The target is lipopolysaccharide core heptose(II)-phosphate phosphatase from Endozoicomonadaceae.

Target sequence: MKRYLTRFFFTVAILGAGFLTGLLTQQLPQDTESLLADDAKGLFDLKSHWAQGNIVSLVRHGERCDRSDNICLDGEDGITLVGKEQTIELGKDYLQHLPMDNTIIYNSPVKRTEQSADFMFGERSETKNWLREGCKENLLQDILKYKQDGKNLILVTHSTCIDALGEKEGNKLIEFDIHEPETYGGSFFLAVDKSQQKVHVLGYLLANDWDNSRKS

Starting minibinder: MTIYKKAKALAKEKNLPLKMISVDEAKRLIEEFENRPDFRLLDAGINKYGEEYIIFEVDGIIFDAQGD

The predicted pose of the binder on its target:
């Protein structure tokens, strides 16, 4: 009896210690980092991955009319006049800093995301239902399914979709206060390895973070 | 009047800050705090565009929760 109790207690202690060590070494959630942090190291990484066609950019639509004090462009279900200017400038920032030759652009079928993609990229964007329907559950799987090797992918979508990325898979990828007004027109950049089916977050640029384009 | 303008008016009336969150975060906060004496459900429903919303008060903050 004592001999079996000692073995049981020792076995539980070993498993318990392994479990506690696993908990102590488990990485706590880290806030998603600005690409401008650490002397813009993330921006260098973005441009390197972009040249290889490894990037998915997740873009929140421009400032929405029904949650701001600014004048509506076209009805309360769309963006504001400020949102229009924001998305026009964001489109110029992309074209100036990131070669677009092998880039695919999709938008959510919601008025504010359609307007945003139109002002950013015009007719280059195609509407995809999966950027709205079920996006909170399926966006990571849909990215891995639809991302093509050698082609960058820009997805004009919603903060609720971006925030939920990887959550269903048990690994929430975005840790950011993404629903605040300052994140309208924000871009969240993923590096995708299609062959290994791996995704990691490089970081973000807010609409106002594209610094050199505004001075020129 | 939009739901945002309603939430803003409530925040001004009570002299409290307004914070924007997702509906999913609002539901988590409500589950945690709904029995606190400072909790107030101020409004909830579906807006005229078919979007869920919740306006509530806790911790001296007015929360405006909508989809995006």
């Amino acid at each position: 009896m004592k001999r079996y109790l000692t073995r049981f207690f020792f076995t539980v202690a070993i498993l318990g210690a392994g479990f506690l060590t696993g908990l102590l070494t488990q990485q706590l959630p880290q806030d998603t980092e600005s690409l401008l942090a650490d002397d813009a190291k993330g921006l260098f990484d973005l441009k390197s991955h972009w040249a290889q066609g490894n990037i998915v950019s997740l873009v929140r639509h421009g400032e929405r009319c029904d949650r701001s004090d600014n004048i509506c462009l076209d009805g309360e279900d769309g963006i504001t006049l400020v949102g229009k200017e924001q998305t026009i400038e964001l489109g110029k920032d992309y074209l100036q800093h990131l070669p677009m030759d092998n880039t695919i652009i999709y938008n959510s079928p919601v008025k504010r995301t359609e307007q945003s993609a139109d002002f950013m990229f015009g007719e280059r964007s195609e509407t995809k239902n999966w950027l709205r329907e079920g996006c909170k559950e399926n966006l990571l799987q849909d990215i891995l399914k639809y991302k093509q090797d050698g082609k960058n992918l820009i997805l004009v979508t919603h903060s609720t979709c971006i925030d939920a990325l990887g959550e269903k898979e048990g690994n929430k990828l975005i840790e950011f206060d993404i629903h605040e007004p300052e994140t309208y027109g924000g871009s969240f950049f993923l590096a995708v390895d299609k062959s290994q089916q791996k995704v990691h977050v490089l970081g973000y640029l807010l609409a106002n973070d594209w610094d050199n384009s505004r001075k020129s | 009047m939009t739901i945002y303008k309603k939430a803003k008016a409530l925040a001004k009336e009570k002299n409290l800050p307004l914070k924007m969150i997702s509906v999913d975060e609002a539901k988590r906060l409500i589950e945690e705090f709904e029995n606190r004496p400072d909790f107030r459900l101020l409004d909830a429903g579906i807006n005229k565009y078919g979007e869920e919303y919740i306006i509530f008060e806790v911790d001296g903050i007015i929360f405006d929760a909508q989809g995006d």

All structures and outcomes described here are unverified predictions from a structural model, not measurements.

The first candidate pairs the binder swaps D24E and E51L, which appear to compromise predicted binding. In the starting design, D24 on the second helix forms a salt bridge with target K136, while E51 on the third strand bridges to target R64 and R112. Leucine cannot pair with arginine, but the candidate has no reliable placement, and either swap could be responsible.

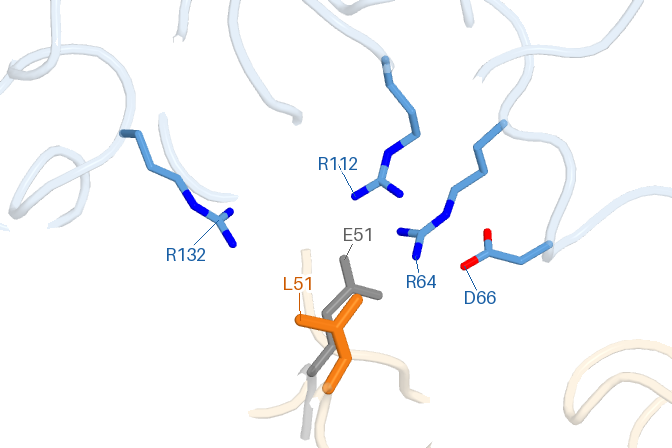
E51L near target R64, D66, R112 and R132, with the old side chain gray, the new one orange and target residues blue. In every panel, a dashed line is a polar contact in that particular model; a bond that most other predictions lack is treated as absent in the text.

Applied to the starting design, Y49F is predicted to be beneficial for binding. This loop tyrosine rests against target E76 and D77; phenylalanine keeps both contacts and also reaches target D66. The ring therefore seems sufficient without its hydroxyl. This candidate becomes the parent sequence, on which further swaps are made.

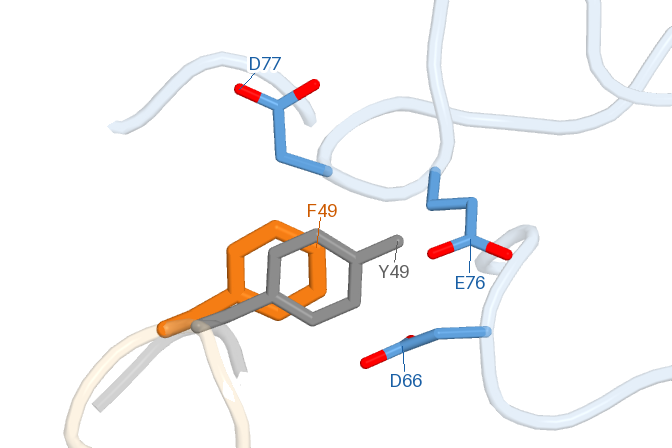
Y49F beside target D66, E76 and D77, with the old binder laid onto the new pose.

With K8A and F33L installed, the binder is expected to prove far inferior, and no dependable complex emerges. Alanine removes the salt bridge from K8, on the first helix, to target D69. F33, on the second helix, has no persistent target contact, so any effect there would presumably be indirect.

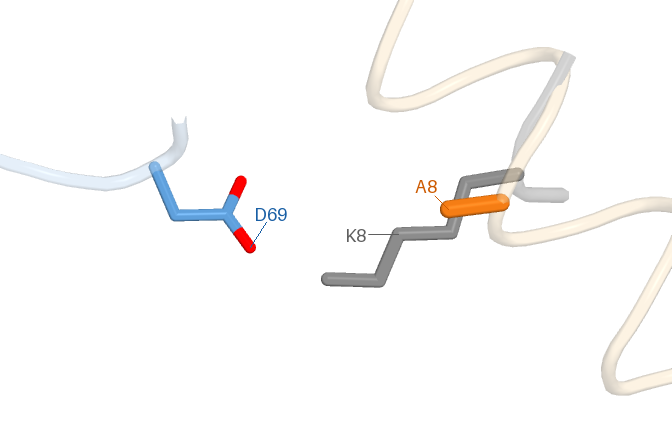
K8A beside target D69.

For E51F with D68E, computed binding is much lower and the binder's position is uncertain. In the parent sequence, the terminal D68 forms salt bridges with target R60 and R64 and hydrogen bonds with target H61 and S159. Glutamate keeps the charge but may be too long for this network, while F51 gives up a salt bridge to target R64.

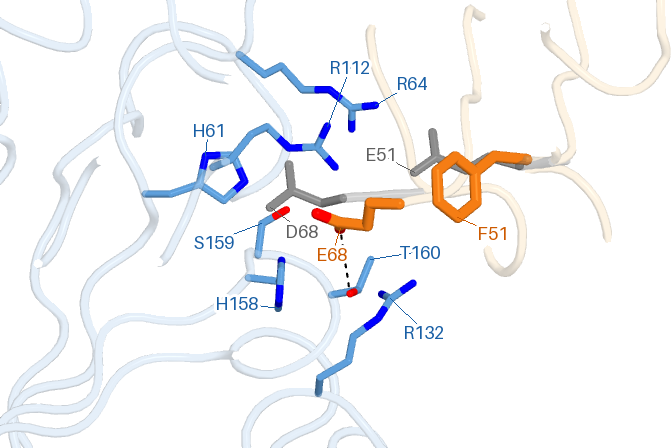
D68E and E51F among target H61, R64, R112, R132, H158, S159 and T160.

For the binder carrying F33M and E51D, predicted association is strongly disfavored relative to the parent sequence. The shorter aspartate might not reach target R64 as E51 does. Without a trustworthy pose, this cannot be separated from the change at F33, away from the interface.

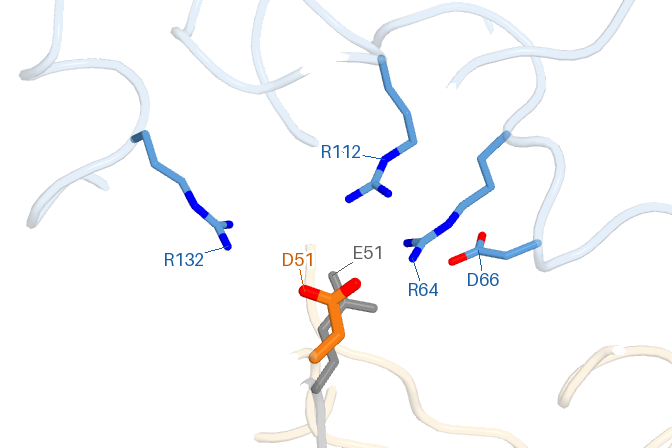
E51D near target R64, D66, R112 and R132.

In the model, M20I with D68H appears to compromise binding severely, leaving no credible arrangement. M20, on the first strand, lies against target R67, H179 and P181, where branched isoleucine may fit differently. Histidine removes the side-chain negative charge that D68 offers the target's arginines.

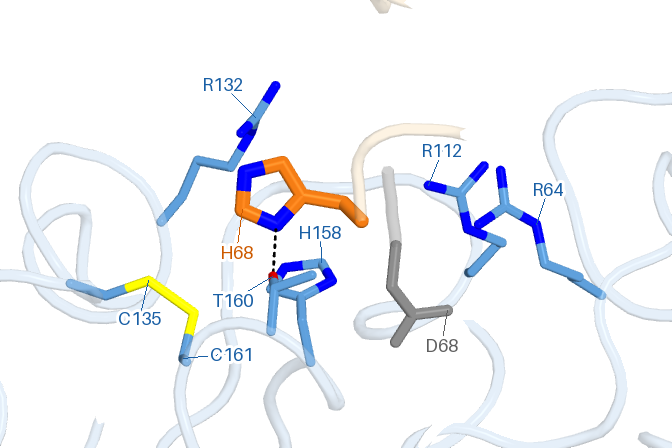
D68H near target R64, R112, R132, H158 and T160.

Together, D24N and F33Y are predicted to be highly detrimental, again without a settled pose. Asparagine preserves the size of D24 but cannot form its salt bridge with target K136. Every candidate altering F33 has fared badly, perhaps because it supports the binder's fold, but each also changes an interface residue.

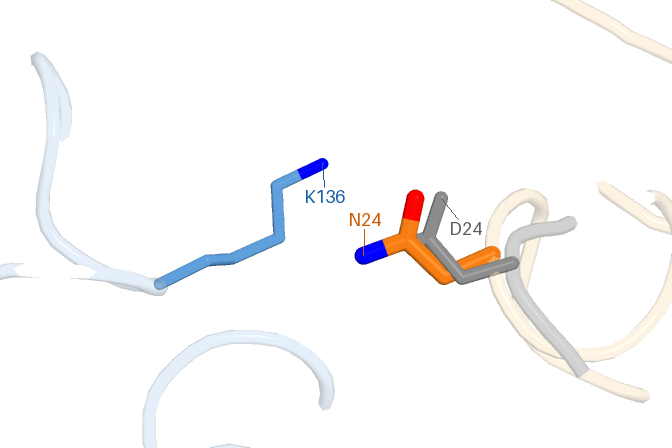
D24N beside target K136.

With K5Q and M20F installed, the binder is expected to prove superior. F20 retains methionine's contacts and its backbone hydrogen bond to target E180, and now also lies against that residue. Position 5, on the first helix, only grazes the target before and after. The ring's broader contact is a plausible cause, although neither swap is tested alone. Both enter the parent sequence.

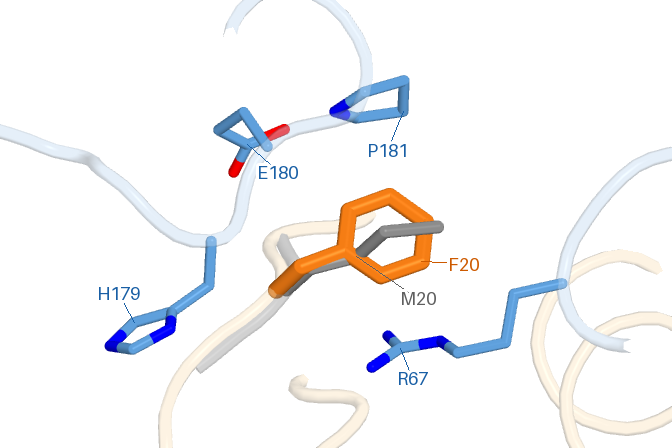
M20F against target R67, H179, E180 and P181.

For F20Y with D64E, computed binding is steady. Tyrosine holds target H179, E180 and P181 but loses target R67. On the binder's fourth strand, E64 preserves the salt bridge that D64 makes with that arginine. These conservative swaps seem tolerated together, but neither is retained.

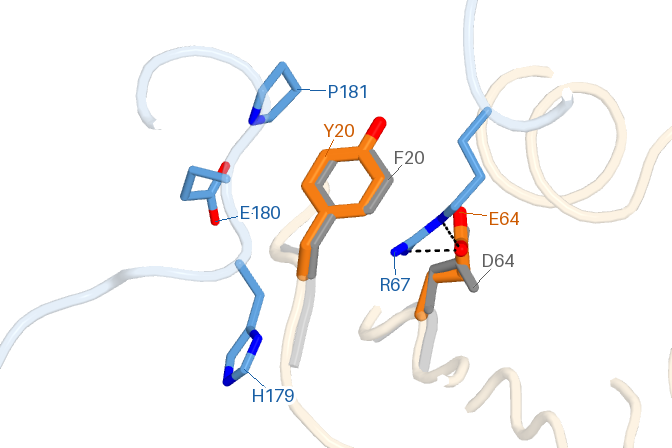
F20Y and D64E near target R67, H179, E180 and P181.

For the binder carrying E51Q and Q66E, predicted association is favored over the parent sequence. Q51 trades salt bridges with target R64, R112 and R132 for a hydrogen bond to target R64, and ends a close approach of like charges at target D66. On the fourth strand, E66 adds a salt bridge to glutamine's contact with target R67, though it too lies near target D66. Moving the charge seems worthwhile overall, and both swaps are carried forward.

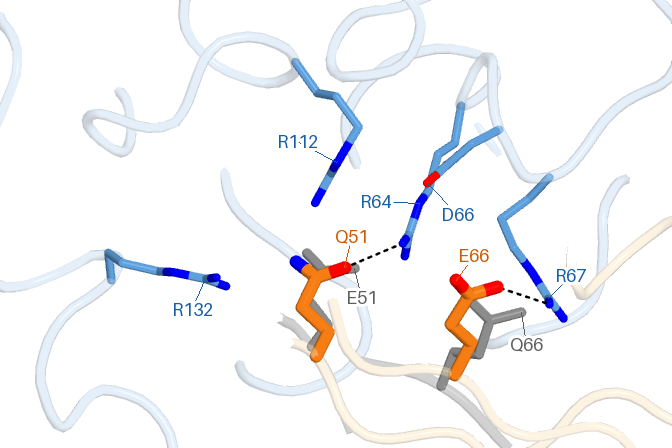
E51Q and Q66E among target R64, D66, R67, R112 and R132.

D64W with G67D appears to compromise modelled binding severely, and the binder finds no convincing placement. Tryptophan cannot replace the salt bridge from D64 to target R67. The binder's G67 makes a backbone hydrogen bond to target R64, possibly in a loop conformation that aspartate adopts less easily.

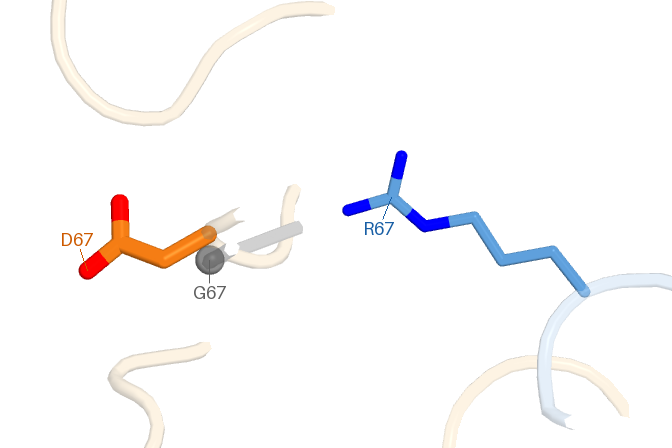
G67D near target R67.

Applied alone, the reversion E66Q is predicted to be highly detrimental. The pose shifts, and glutamine only brushes target R64, D66 and R67. The salt bridge from position 66 to target R67 disappears, as does the hydrogen bond from Q51 to target R64. This isolates the value of E66: with Q51 present, its attraction to the arginine apparently outweighs repulsion from the neighboring aspartate.

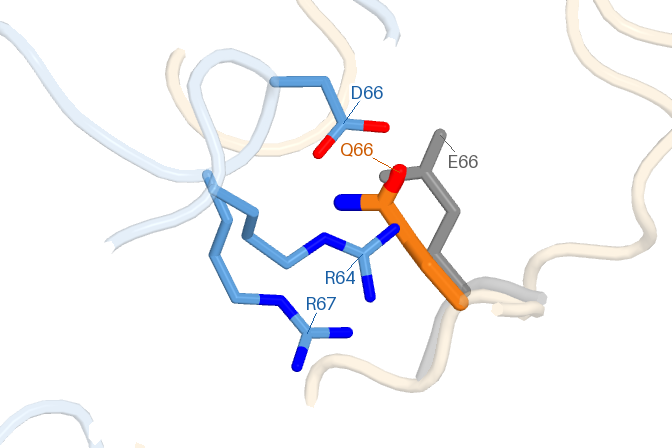
E66Q near target R64, D66 and R67, with the old binder laid onto the new pose.

With T2D and Q51R installed, the binder is expected to prove far inferior. Position 2 makes only glancing contact with target D66 in either form. R51 loses glutamine's hydrogen bond to target R64 and places a positive charge near target R132. Repulsion there is a reasonable explanation, though T2D may contribute.

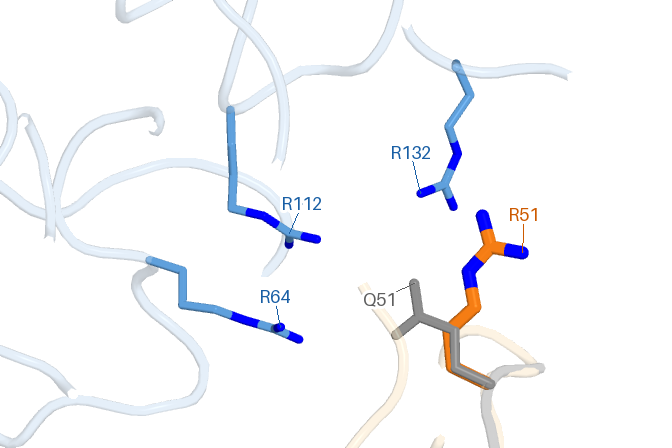
Q51R near target R64, R112 and R132.

For F20L with D68P, computed binding is much lower, with no reliable pose. In the current parent sequence, D68 bridges to target R64 and R112, hydrogen bonds to target T160, and binds target R112 and R132 through its backbone. Proline removes the acidic side chain and constrains that backbone, while leucine removes the ring beside target E180 and P181.

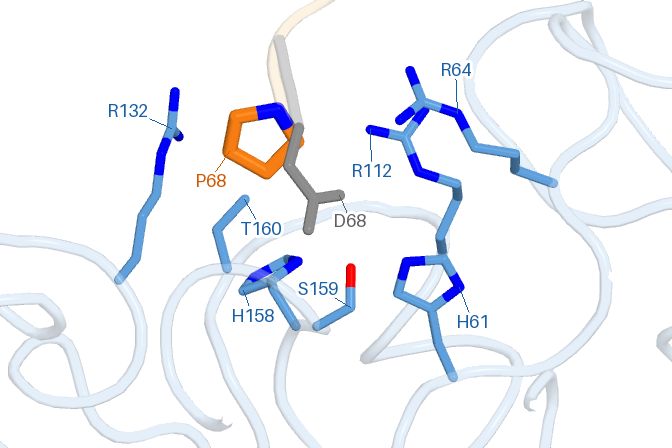
D68P among target H61, R64, R112, R132, H158, S159 and T160.

For the binder carrying K8R and F20W, predicted association is strongly disfavored. R8 keeps the salt bridge to target D69, and W20 adds target R67 and Y184 to its contacts with E180 and P181. Although Q51 loses its hydrogen bond to target R64, the contacts do not readily explain so large a decline.

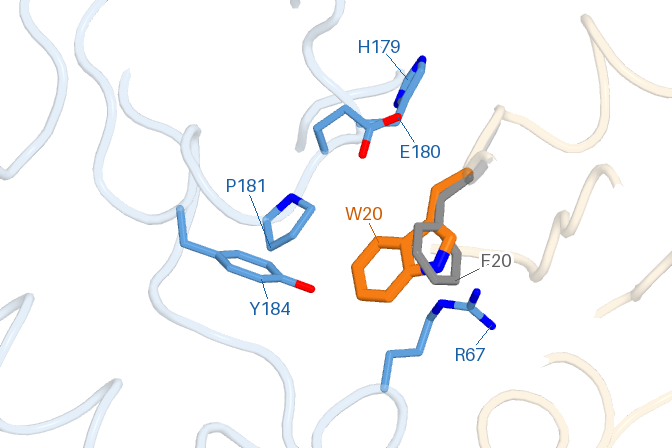
F20W against target R67, H179, E180, P181 and Y184, with the old binder laid onto the new pose.

In the model, Y4W with D68Y appears to compromise binding greatly, leaving the complex ill defined. Y4, on the first helix, rests against target R67 and S68, where tryptophan needs more room. Y68 brings a bulky, neutral ring to the arginines that aspartate pairs with. Either could be disruptive.

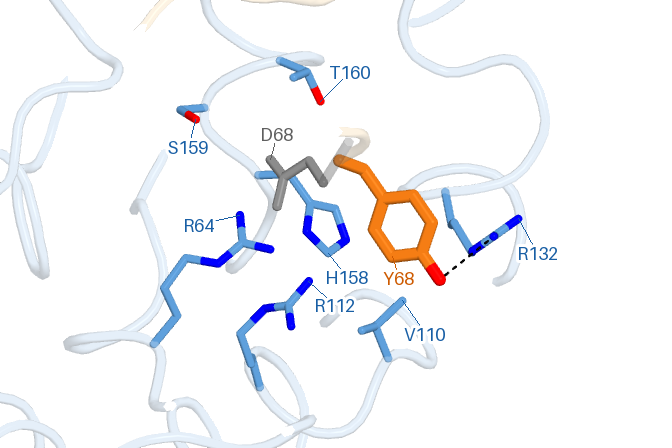
D68Y near target R64, R112, R132, H158, S159 and T160.

On its own, D68Q is predicted to be detrimental to binding. Glutamine hydrogen bonds to target S159 and touches target T160, but the salt bridges to target R64 and R112 and the backbone hydrogen bonds are gone. A longer, neutral side chain seems an incomplete substitute for aspartate.

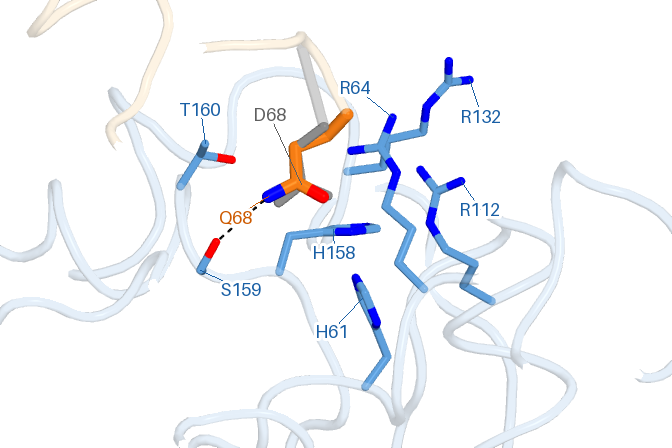
D68Q among target H61, R64, R112, R132, H158, S159 and T160.

With K8L and F49D installed, the binder is expected to prove far inferior. L8 merely skims target D69, where lysine forms a salt bridge. D49 loses the ring's hold on target E76 and D77, perhaps repelled by their negative charges. The binder's Q51 and D64 also lose their bonds to target arginines, and the blame cannot be apportioned between the swaps.

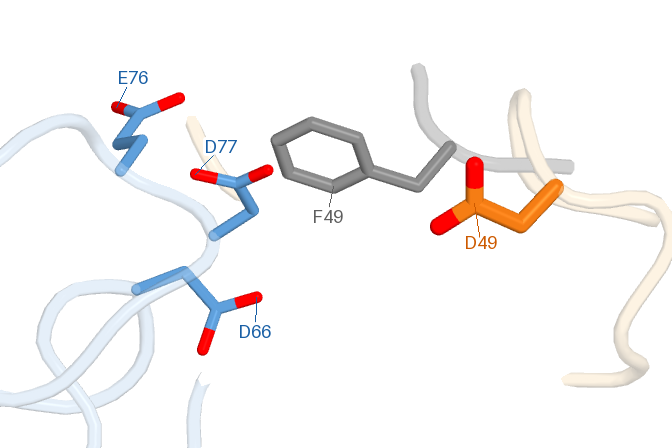
F49D near target D66, E76 and D77.

The best design overall carries K5Q, M20F, Y49F, E51Q and Q66E. It is predicted to bind far better than the starting design, with a confidently modelled interface.

Final sequence: MTIYQKAKALAKEKNLPLKFISVDEAKRLIEEFENRPDFRLLDAGINKFGQEYIIFEVDGIIFDAEGD

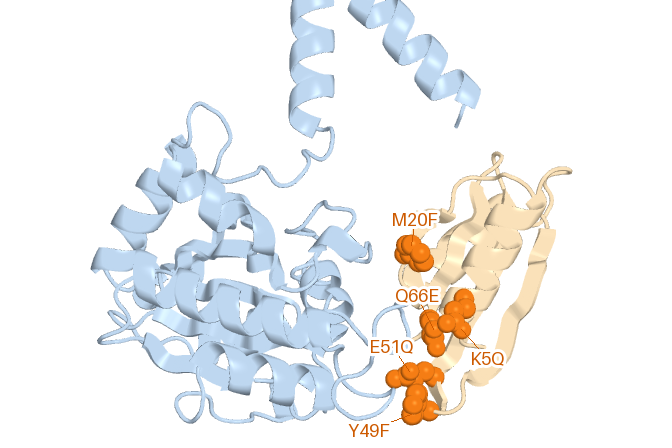
The final complex, with the target pale blue, the binder pale orange and side chains that differ from the start shown as orange spheres.

The predictions favor a binder that meets this target's arginines with precisely placed acids: D68 for target R64 and R112, and E66 with an acid at position 64 for target R67. Single swaps support D68 and E66 directly. Beside E66, the favored design has neutral glutamine at position 51, hydrogen bonding to target R64, and glycine at position 67.

Around this center, the predictions favor phenylalanine at binder position 49, against target E76 and D77, and phenylalanine or perhaps tyrosine at position 20, against target E180 and P181. The binder's Y4 covers target R67 and S68, while its K8, K19, D24 and K48 pair with target D69, D177, K136 and E76, respectively, though none is tested alone.

The clearest swaps to avoid are those that neutralize D68 or E66. Paired swaps also argue, less directly, against arginine or hydrophobic side chains at position 51, an acid at 49, tryptophan at 20, and disturbing K8, D24 or F33.